# Reworking a two-helix minibinder against glutathione peroxidase

The target is glutathione peroxidase, an enzyme that uses glutathione to reduce peroxides. The binder is a 70-residue minibinder: helix 1, a loop around Gly37, then helix 2. Every structure and every change in binding described here is computed, not measured.

Target sequence: MASATSFYDFKPLDKRGQEVPLADYKGKVVLIVNTASKCGFTPQYEGLEKIYKSIKDKYPDDFTILGFPCNQFGGQEPGSNDEIQNFCLVNYGVSFPIMQKIDVNGEKASDLYEWLKAEKPGLMGLKRIKWNFEKFLVGRDGKVKGRWASTTKPESLEKPILDELEKSAGPAN

Starting binder sequence: GEEVAEVAARLRRLVRAPLERYQDYVSRRMEELEKEGSEEAEEEIERLLRRFSEFSEKAYSLMRRLKRLQ

In silico complex, binder last:
Amino acid sequence: MASATSFYDFKPLDKRGQEVPLADYKGKVVLIVNTASKCGFTPQYEGLEKIYKSIKDKYPDDFTILGFPCNQFGGQEPGSNDEIQNFCLVNYGVSFPIMQKIDVNGEKASDLYEWLKAEKPGLMGLKRIKWNFEKFLVGRDGKVKGRWASTTKPESLEKPILDELEKSAGPAN
Amino acid sequence: GEEVAEVAARLRRLVRAPLERYQDYVSRRMEELEKEGSEEAEEEIERLLRRFSEFSEKAYSLMRRLKRLQ
Repeated sequence: MASATSFYDFKPLDKRGQEVPLADYKGKVVLIVNTASKCGFTPQYEGLEKIYKSIKDKYPDDFTILGFPCNQFGGQEPGSNDEIQNFCLVNYGVSFPIMQKIDVNGEKASDLYEWLKAEKPGLMGLKRIKWNFEKFLVGRDGKVKGRWASTTKPESLEKPILDELEKSAGPAN
Repeated sequence: GEEVAEVAARLRRLVRAPLERYQDYVSRRMEELEKEGSEEAEEEIERLLRRFSEFSEKAYSLMRRLKRLQ
């Protein structure tokens, strides 16, 4: 039984280069998004912040969004981590964690992103991240529950996220 | 004054509406291409997303400047 690799084994780096053990999110629902500040989809930060606050109001301790800046699509995230953090706060009031910039495809891809892609490939089994603002949803059990393309508006994800959050309460048998 | 803020808000809407329609088109076209599932379709998706991203970046930059007048 190959149970060695789980979501909770990864420790991506925060904006300061410090490890953030994903094991700290056990039992929580996590939305993972690769981001860019100079992309036409960057206004999705607005929608992400909206659903973040709306969901946290209902489940204050059970949900987060982790944004992973990435410069691989059109060179649309060239700035330093400090510049990226300032952009997100000033322009969109982002209150969820924006992590250290990473690669999501290729030889230097984040181990977390290689895992995400393997757990939930795109249509036709193609794993590659295609553009900025793809989304992965990880459930309370650490399993990838969904993957959505760059064009999916964050607001449309509120329902699937809430459905996952409600699973912990479990229906009466 | 308030007249300037009102004009700026109107201009932002004039930019936003066609941008939203373009995003809807991109979403529908991308779904069609994903169903084709070929390597050519994947390359077309990337070109589509690149073109939209370049257009919308300029549109959102303009809208941000206009918002400062509101």

The starting design has no trustworthy predicted placement on the target, so its contacts cannot be read. It serves as the first reference. Each variant is compared with the reference of the moment and replaces it only if predicted to be better.

## 1. F52L

Phe52 sits on helix 2 of the binder. With no reliable pose, what it touches is unknown. What does exchanging its aromatic ring for the smaller, still greasy side chain of leucine do?

The swap is predicted to be beneficial, and Leu52 enters the reference. The model now places the binder with confidence, and Leu52 packs against the target's Phe41. A compact hydrophobic side chain probably suits this greasy neighbor, though without an earlier pose the gain cannot be traced to a particular contact.

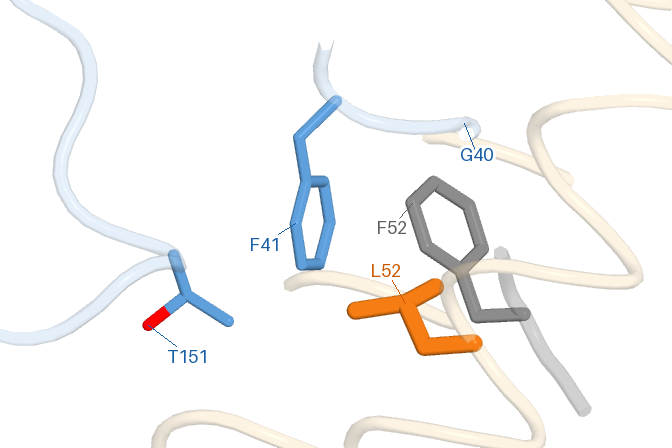
Close-up of F52L, with the old side chain in gray, the new one in orange and the target's Gly40, Phe41 and Thr151 in blue. The close-ups each come from a single predicted structure, whose polar contacts are dashed; the description keeps to bonds found in a majority of the models.

## 2. E46D

Glu46, on helix 2, forms a salt bridge with the target's Arg128 and packs against its Lys130. Aspartate carries the same negative charge on a side chain one carbon shorter. Does the charge alone suffice?

Apparently not: E46D is predicted to be strongly deleterious, and the reference keeps Glu46. The variant has no reliable pose, so its new contacts are unknown. The likely problem is reach, since the shorter side chain may no longer extend properly to Arg128 and Lys130.

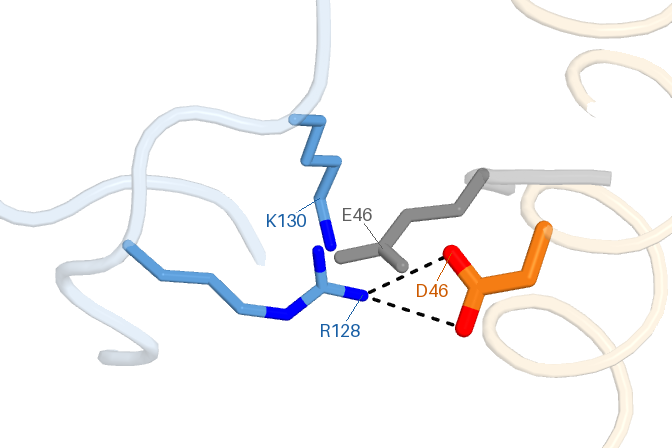
Close-up of E46D beside the target's Arg128 and Lys130.

## 3. L49F

Leu49 lies on helix 2 among three target residues, packing on Phe41, Lys130 and Trp131. Would a larger, aromatic side chain serve better in such company?

The swap is predicted to be deleterious, so Leu49 stays. No confident placement emerges for the variant, and its contacts cannot be compared directly. One plausible reading is that phenylalanine is too bulky for a space that leucine already fills.

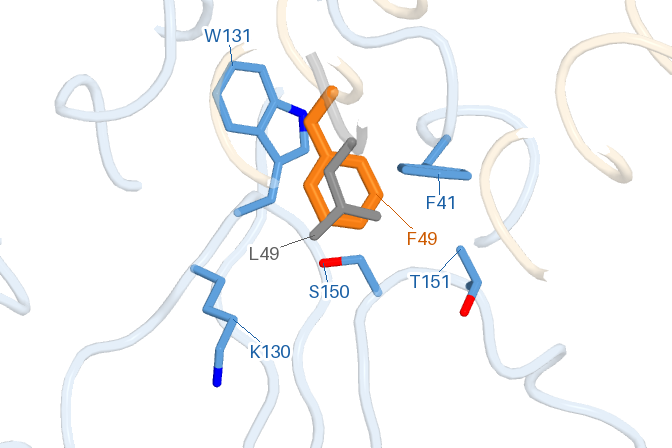
Close-up of L49F, with the target's Phe41, Lys130, Trp131, Ser150 and Thr151.

## 4. E57Q

Further along helix 2, Glu57 only grazes the target's Lys38, Gly40 and Gln76. Glutamine has nearly the same size but no charge. What does neutralizing this position do?

Very little: E57Q is predicted to be neutral, and the reference retains Glu57. Gln57 does gain a hydrogen bond to the backbone of Lys38, yet this brings no predicted improvement. The contacts alone don't explain why.

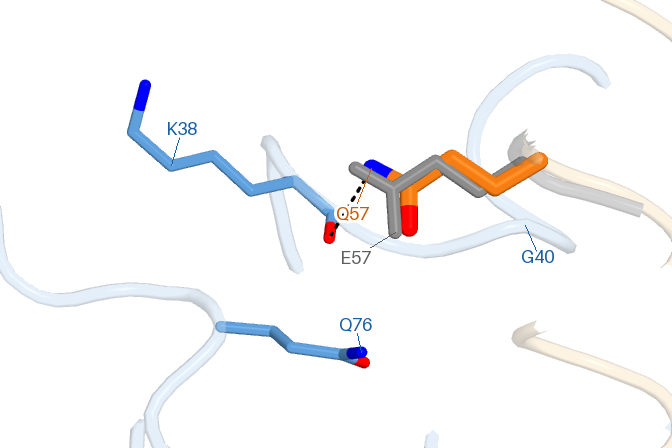
Close-up of E57Q near the target's Lys38, Gly40 and Gln76.

## 5. E57K

The same glutamate, with the same light contacts to Lys38, Gly40 and Gln76, can instead become lysine, which is longer and positively charged. Does reversing the charge matter here?

This swap is predicted to be beneficial, and Lys57 joins the reference. Like glutamine, lysine hydrogen-bonds to the backbone of Lys38, but it also packs on the target's Cys39 and Gly40. That added packing, made possible by a longer side chain, is the likeliest source of the gain.

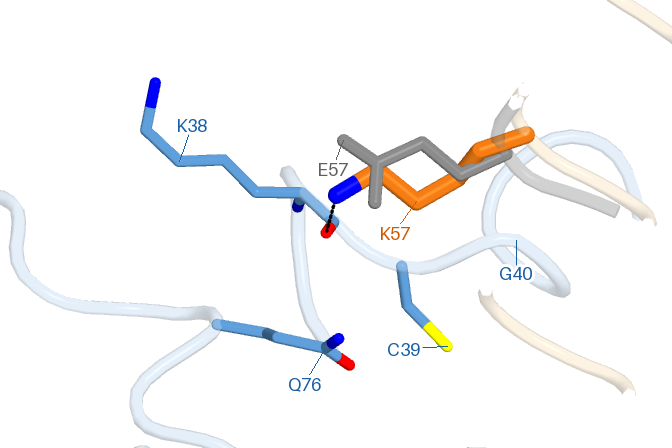
Close-up of E57K with the target's Lys38, Cys39, Gly40 and Gln76.

## 6. L52F

Leu52 packs on the target's Phe41. With Lys57 now in place, how does returning phenylalanine to position 52 compare?

L52F is predicted to be deleterious, and leucine remains. Phe52 still packs on Phe41, so the central contact survives. Elsewhere, the binder's Glu42 loses its packing on Arg128. The larger ring may force a small adjustment that costs contacts away from the swap itself.

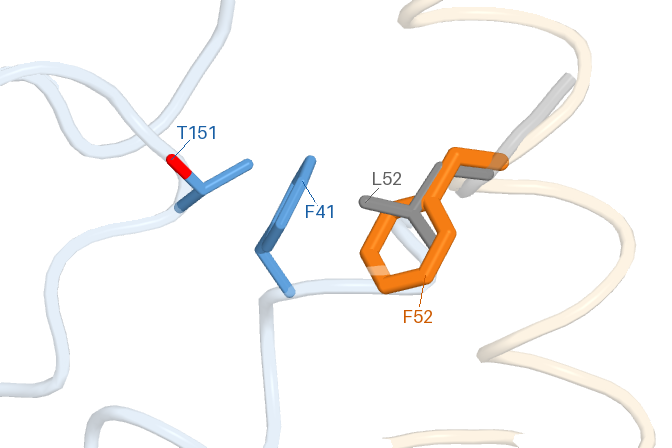
Close-up of L52F with the target's Phe41 and Thr151.

## 7. E20W + G37Y + E42D + R50Q

Four positions change together. On helix 1, Glu20 has a salt bridge with the target's Lys153. In the loop, Gly37 makes slight contact with Met124 and Leu126. On helix 2, Glu42 packs on Leu126, Arg128 and Lys130 and forms salt bridges with the latter two, while Arg50 packs on Trp131. What is the combined effect?

The variant is predicted to be strongly deleterious, and none of its swaps is kept. It has no dependable pose, so the replacement contacts are unknown. Removing one acidic side chain and shortening another beside basic target residues may contribute, but the four effects cannot be separated.

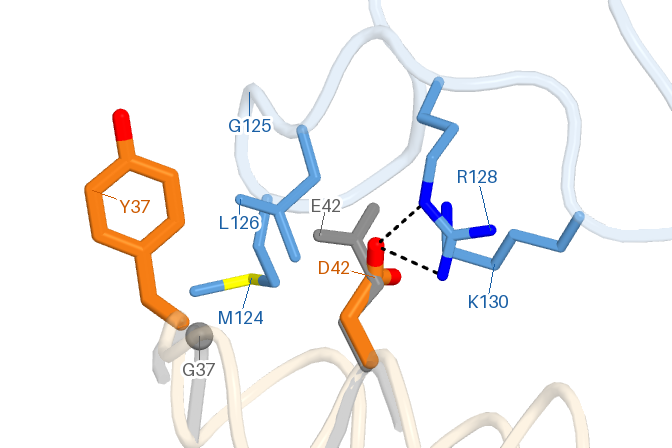
Close-up of E42D and G37Y from the four-swap variant, with the target's Met124, Gly125, Leu126, Arg128 and Lys130.

## 8. S53D

Ser53, on helix 2, hydrogen-bonds to the backbone of the target's Gly40 and packs on Trp131. Can aspartate, slightly larger and negatively charged, replace it?

It can: S53D is predicted to be beneficial, and Asp53 is carried forward. It keeps both earlier contacts, adds packing on Cys39, and gains hydrogen bonds to Gln76 and Trp131. An acidic side chain can accept several hydrogen bonds, which probably explains the improvement.

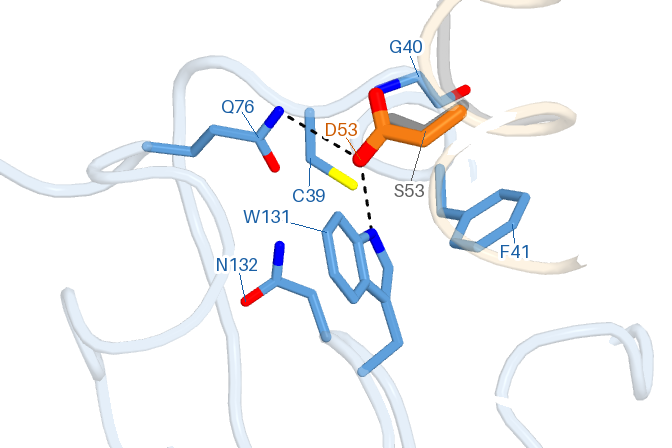
Close-up of S53D with the target's Cys39, Gly40, Phe41, Gln76, Trp131 and Asn132.

## 9. Y60N

Toward the end of helix 2, Tyr60 packs on the target's Pro43. Asparagine is much smaller and more polar. What happens when the ring is given up?

Y60N is predicted to be beneficial, so Asn60 becomes part of the reference. The packing on Pro43 disappears, and a hydrogen bond to the backbone of Gly40 takes its place. Here a small polar side chain seems to offer more than an aromatic one.

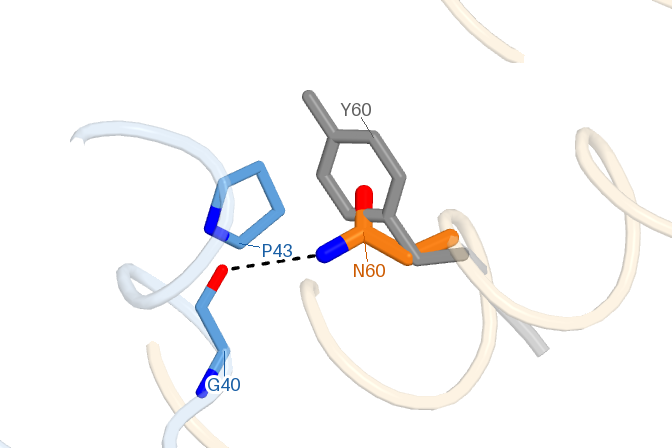
Close-up of Y60N with the target's Gly40 and Pro43.

## 10. E34S

Glu34, near the end of helix 1, packs on the target's Leu123. Is this contact dispensable, if the side chain is cut back to serine?

The swap is predicted to be strongly deleterious, and Glu34 stays. Ser34 has no lasting contact with the target, probably because it is too short. The damage spreads along helix 1: Gln23 loses its hydrogen bond and packing at Thr151, and Ser27 loses its hydrogen bond to the same residue.

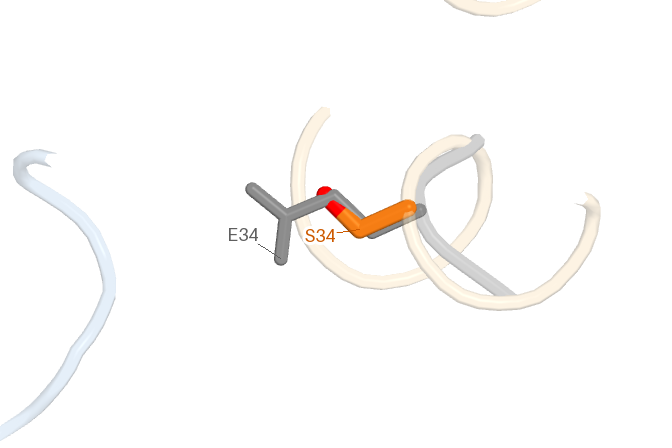
Close-up of E34S, with the old binder laid onto the new pose and no target residue close enough to be drawn.

## 11. K35L

Next door, Lys35 also packs on the target's Leu123. Would leucine, hydrophobic like its partner, be a better match?

K35L is predicted to be neutral, and the reference keeps lysine. Leu35 makes no steady contact with the target, so matching greasy with greasy doesn't help. Losing the Leu123 contact doesn't measurably hurt the prediction either, which suggests it contributes little.

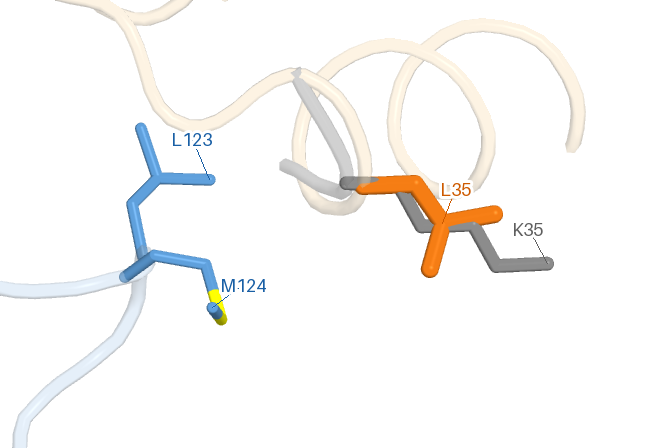
Close-up of K35L with the target's Leu123 and Met124.

## 12. S27A + M30Q + E46I + S56A

Two swaps fall on each helix. On helix 1, Ser27 hydrogen-bonds to the target's Thr151, and Met30 lightly touches Ala149 and Thr151. On helix 2, Glu46 has its salt bridge with Arg128 and packing on Lys130, while Ser56 packs on Gly40. What do the four do together?

The combination is predicted to be beneficial, and all four enter the reference. Ile46 packs on Lys130 and Trp131, and Ala56 still packs on Gly40. Ala27 and Gln30 make only light contacts. The hydrogen bond from position 27 is lost, as are salt bridges to Arg128 from positions 46 and 39. Added hydrophobic packing by Ile46 may compensate, but no single swap can be credited.

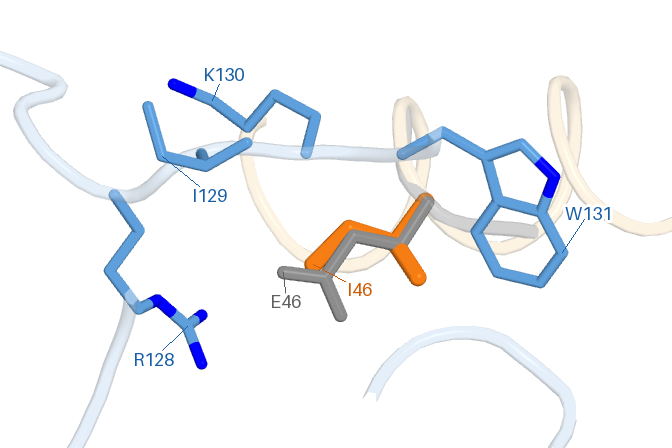
Close-up of E46I with the target's Arg128, Ile129, Lys130 and Trp131.

## 13. K35R

Lys35 still packs on the target's Leu123. Arginine keeps the positive charge in a larger side chain. Does that change anything?

K35R is predicted to be neutral, and Lys35 remains. Arg35 only brushes Leu123 and Met124. As with leucine, weakening this contact has no clear predicted cost, so the position appears tolerant.

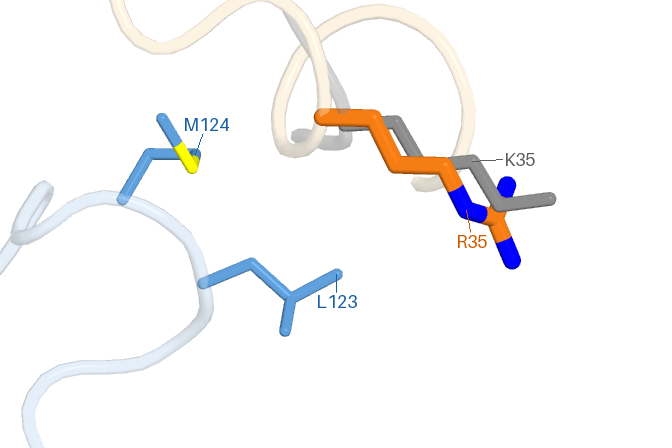
Close-up of K35R with the target's Leu123 and Met124.

## 14. Q23R

On helix 1, Gln23 packs on the target's Thr151 and hydrogen-bonds to its backbone. What if this neutral side chain becomes a longer, positively charged one?

Q23R is predicted to be strongly deleterious, and Gln23 is retained. Arg23 packs on Thr151 and Lys153 but loses the hydrogen bond. It also sets a positive charge close to that of Lys153, and the resulting repulsion is a likely contributor.

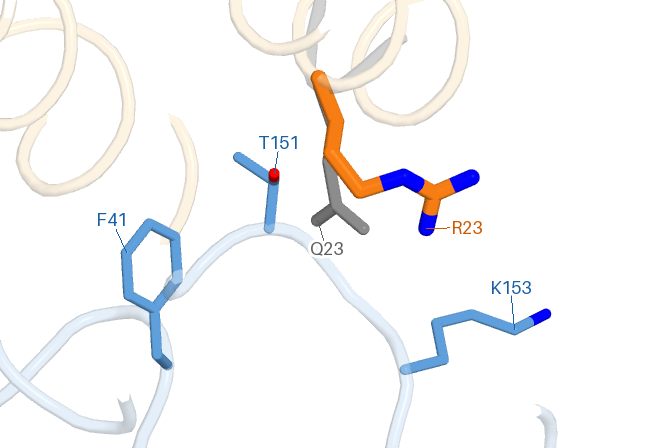
Close-up of Q23R with the target's Phe41, Thr151 and Lys153.

## 15. L49I

Leu49 continues to pack on the target's Phe41, Lys130 and Trp131. Isoleucine is equally hydrophobic and the same size, but branches differently. Are the two interchangeable?

They don't appear to be: L49I is predicted to be deleterious, so leucine stays. Ile49 keeps Phe41 and Trp131 but loses Lys130. On helix 1, Gln23 loses its contacts with Thr151, and Lys35 its packing on Leu123. The shape of the side chain, rather than its greasiness, seems to matter.

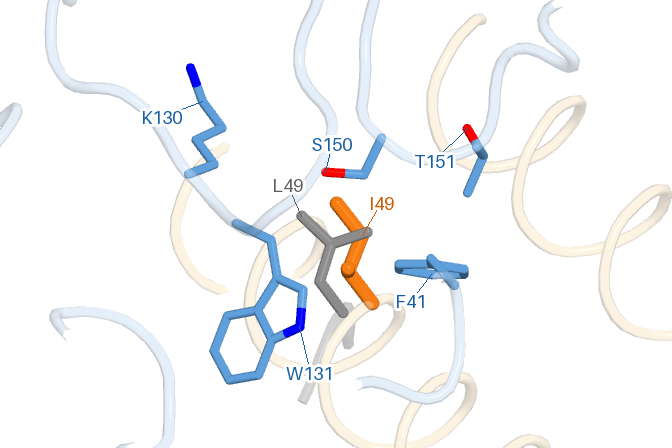
Close-up of L49I with the target's Phe41, Lys130, Trp131, Ser150 and Thr151.

## 16. Q30T + G37T + L49Y + L52Y

Gln30 lightly touches the target's Lys130, Ala149 and Thr151, and Gly37 grazes Met124 and Leu126. Leu49 packs on Phe41, Lys130 and Trp131, and Leu52 on Phe41. Can two threonines and two tyrosines improve on them?

The variant is predicted to be deleterious, and the reference is unchanged. Tyr49 keeps its three partners and adds Ser150, Tyr52 still packs on Phe41, and Thr37 packs on Met124, while Thr30 makes no steady contact. Helix 1 gains packing from Gln23 on Phe41 and from Val26 and Ala27 on Thr151. Against this, Lys35 loses Leu123, Ile46 loses its packing on Trp131, and Asp53 loses its hydrogen bond there. The bulky rings may disturb their neighbors, but the swaps cannot be judged separately.

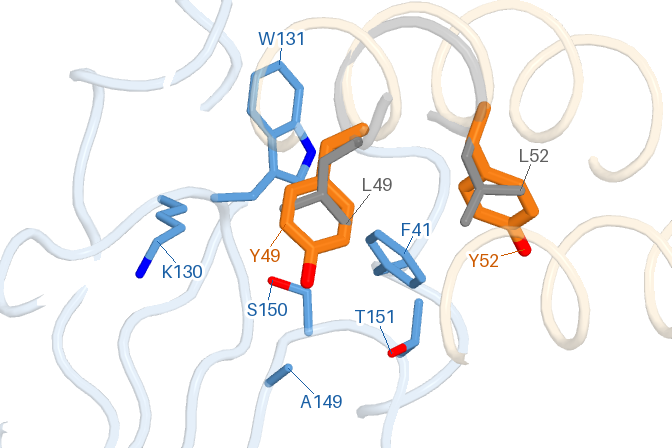
Close-up of L49Y and L52Y with the target's Phe41, Lys130, Trp131, Ala149, Ser150 and Thr151.

## The best design and what this target wants

The best design is the reference set by S27A + M30Q + E46I + S56A, which also carries F52L, E57K, S53D and Y60N. Its predicted pose is confident, and its predicted binding is far better than that of the start.

Final binder sequence: GEEVAEVAARLRRLVRAPLERYQDYVARRQEELEKEGSEEAEEEIIRLLRRLDEFAKKANSLMRRLKRLQ

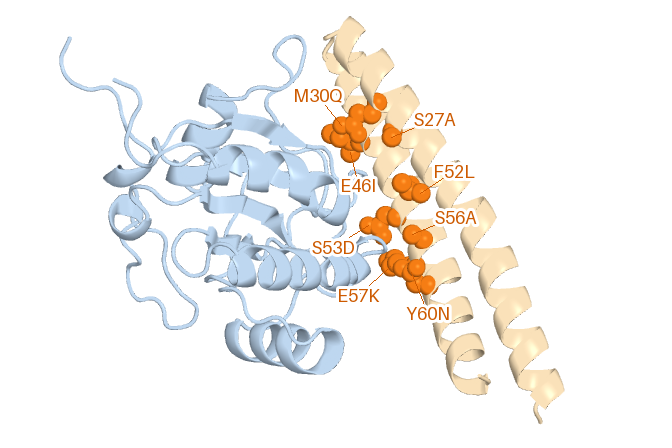
The whole final complex, with the target in pale blue, the binder in pale orange and the side chains that differ from the start as orange spheres.

Helix 2 carries most of the modelled interface. The predictions favor leucine at 49 and 52, facing the target's Phe41; phenylalanine at either position is unfavorable, as is isoleucine at 49, and tyrosines fare poorly in combination. Around Cys39 and Gly40 they favor aspartate at 53, a long lysine at 57 and a small polar asparagine at 60.

Beside the target's Arg128 and Lys130, Glu42 and Glu43 supply acidic partners in the final model, though neither is tested alone. At 46, aspartate looks poor, while isoleucine is favored only as part of a group.

On helix 1, the predictions favor keeping Gln23 at Thr151 and Glu34 at Leu123, and avoiding added positive charge near Lys153. Position 35 tolerates change. The broader lesson is to judge a swap by fit and reach as well as chemical type, and to check whether contacts elsewhere survive it.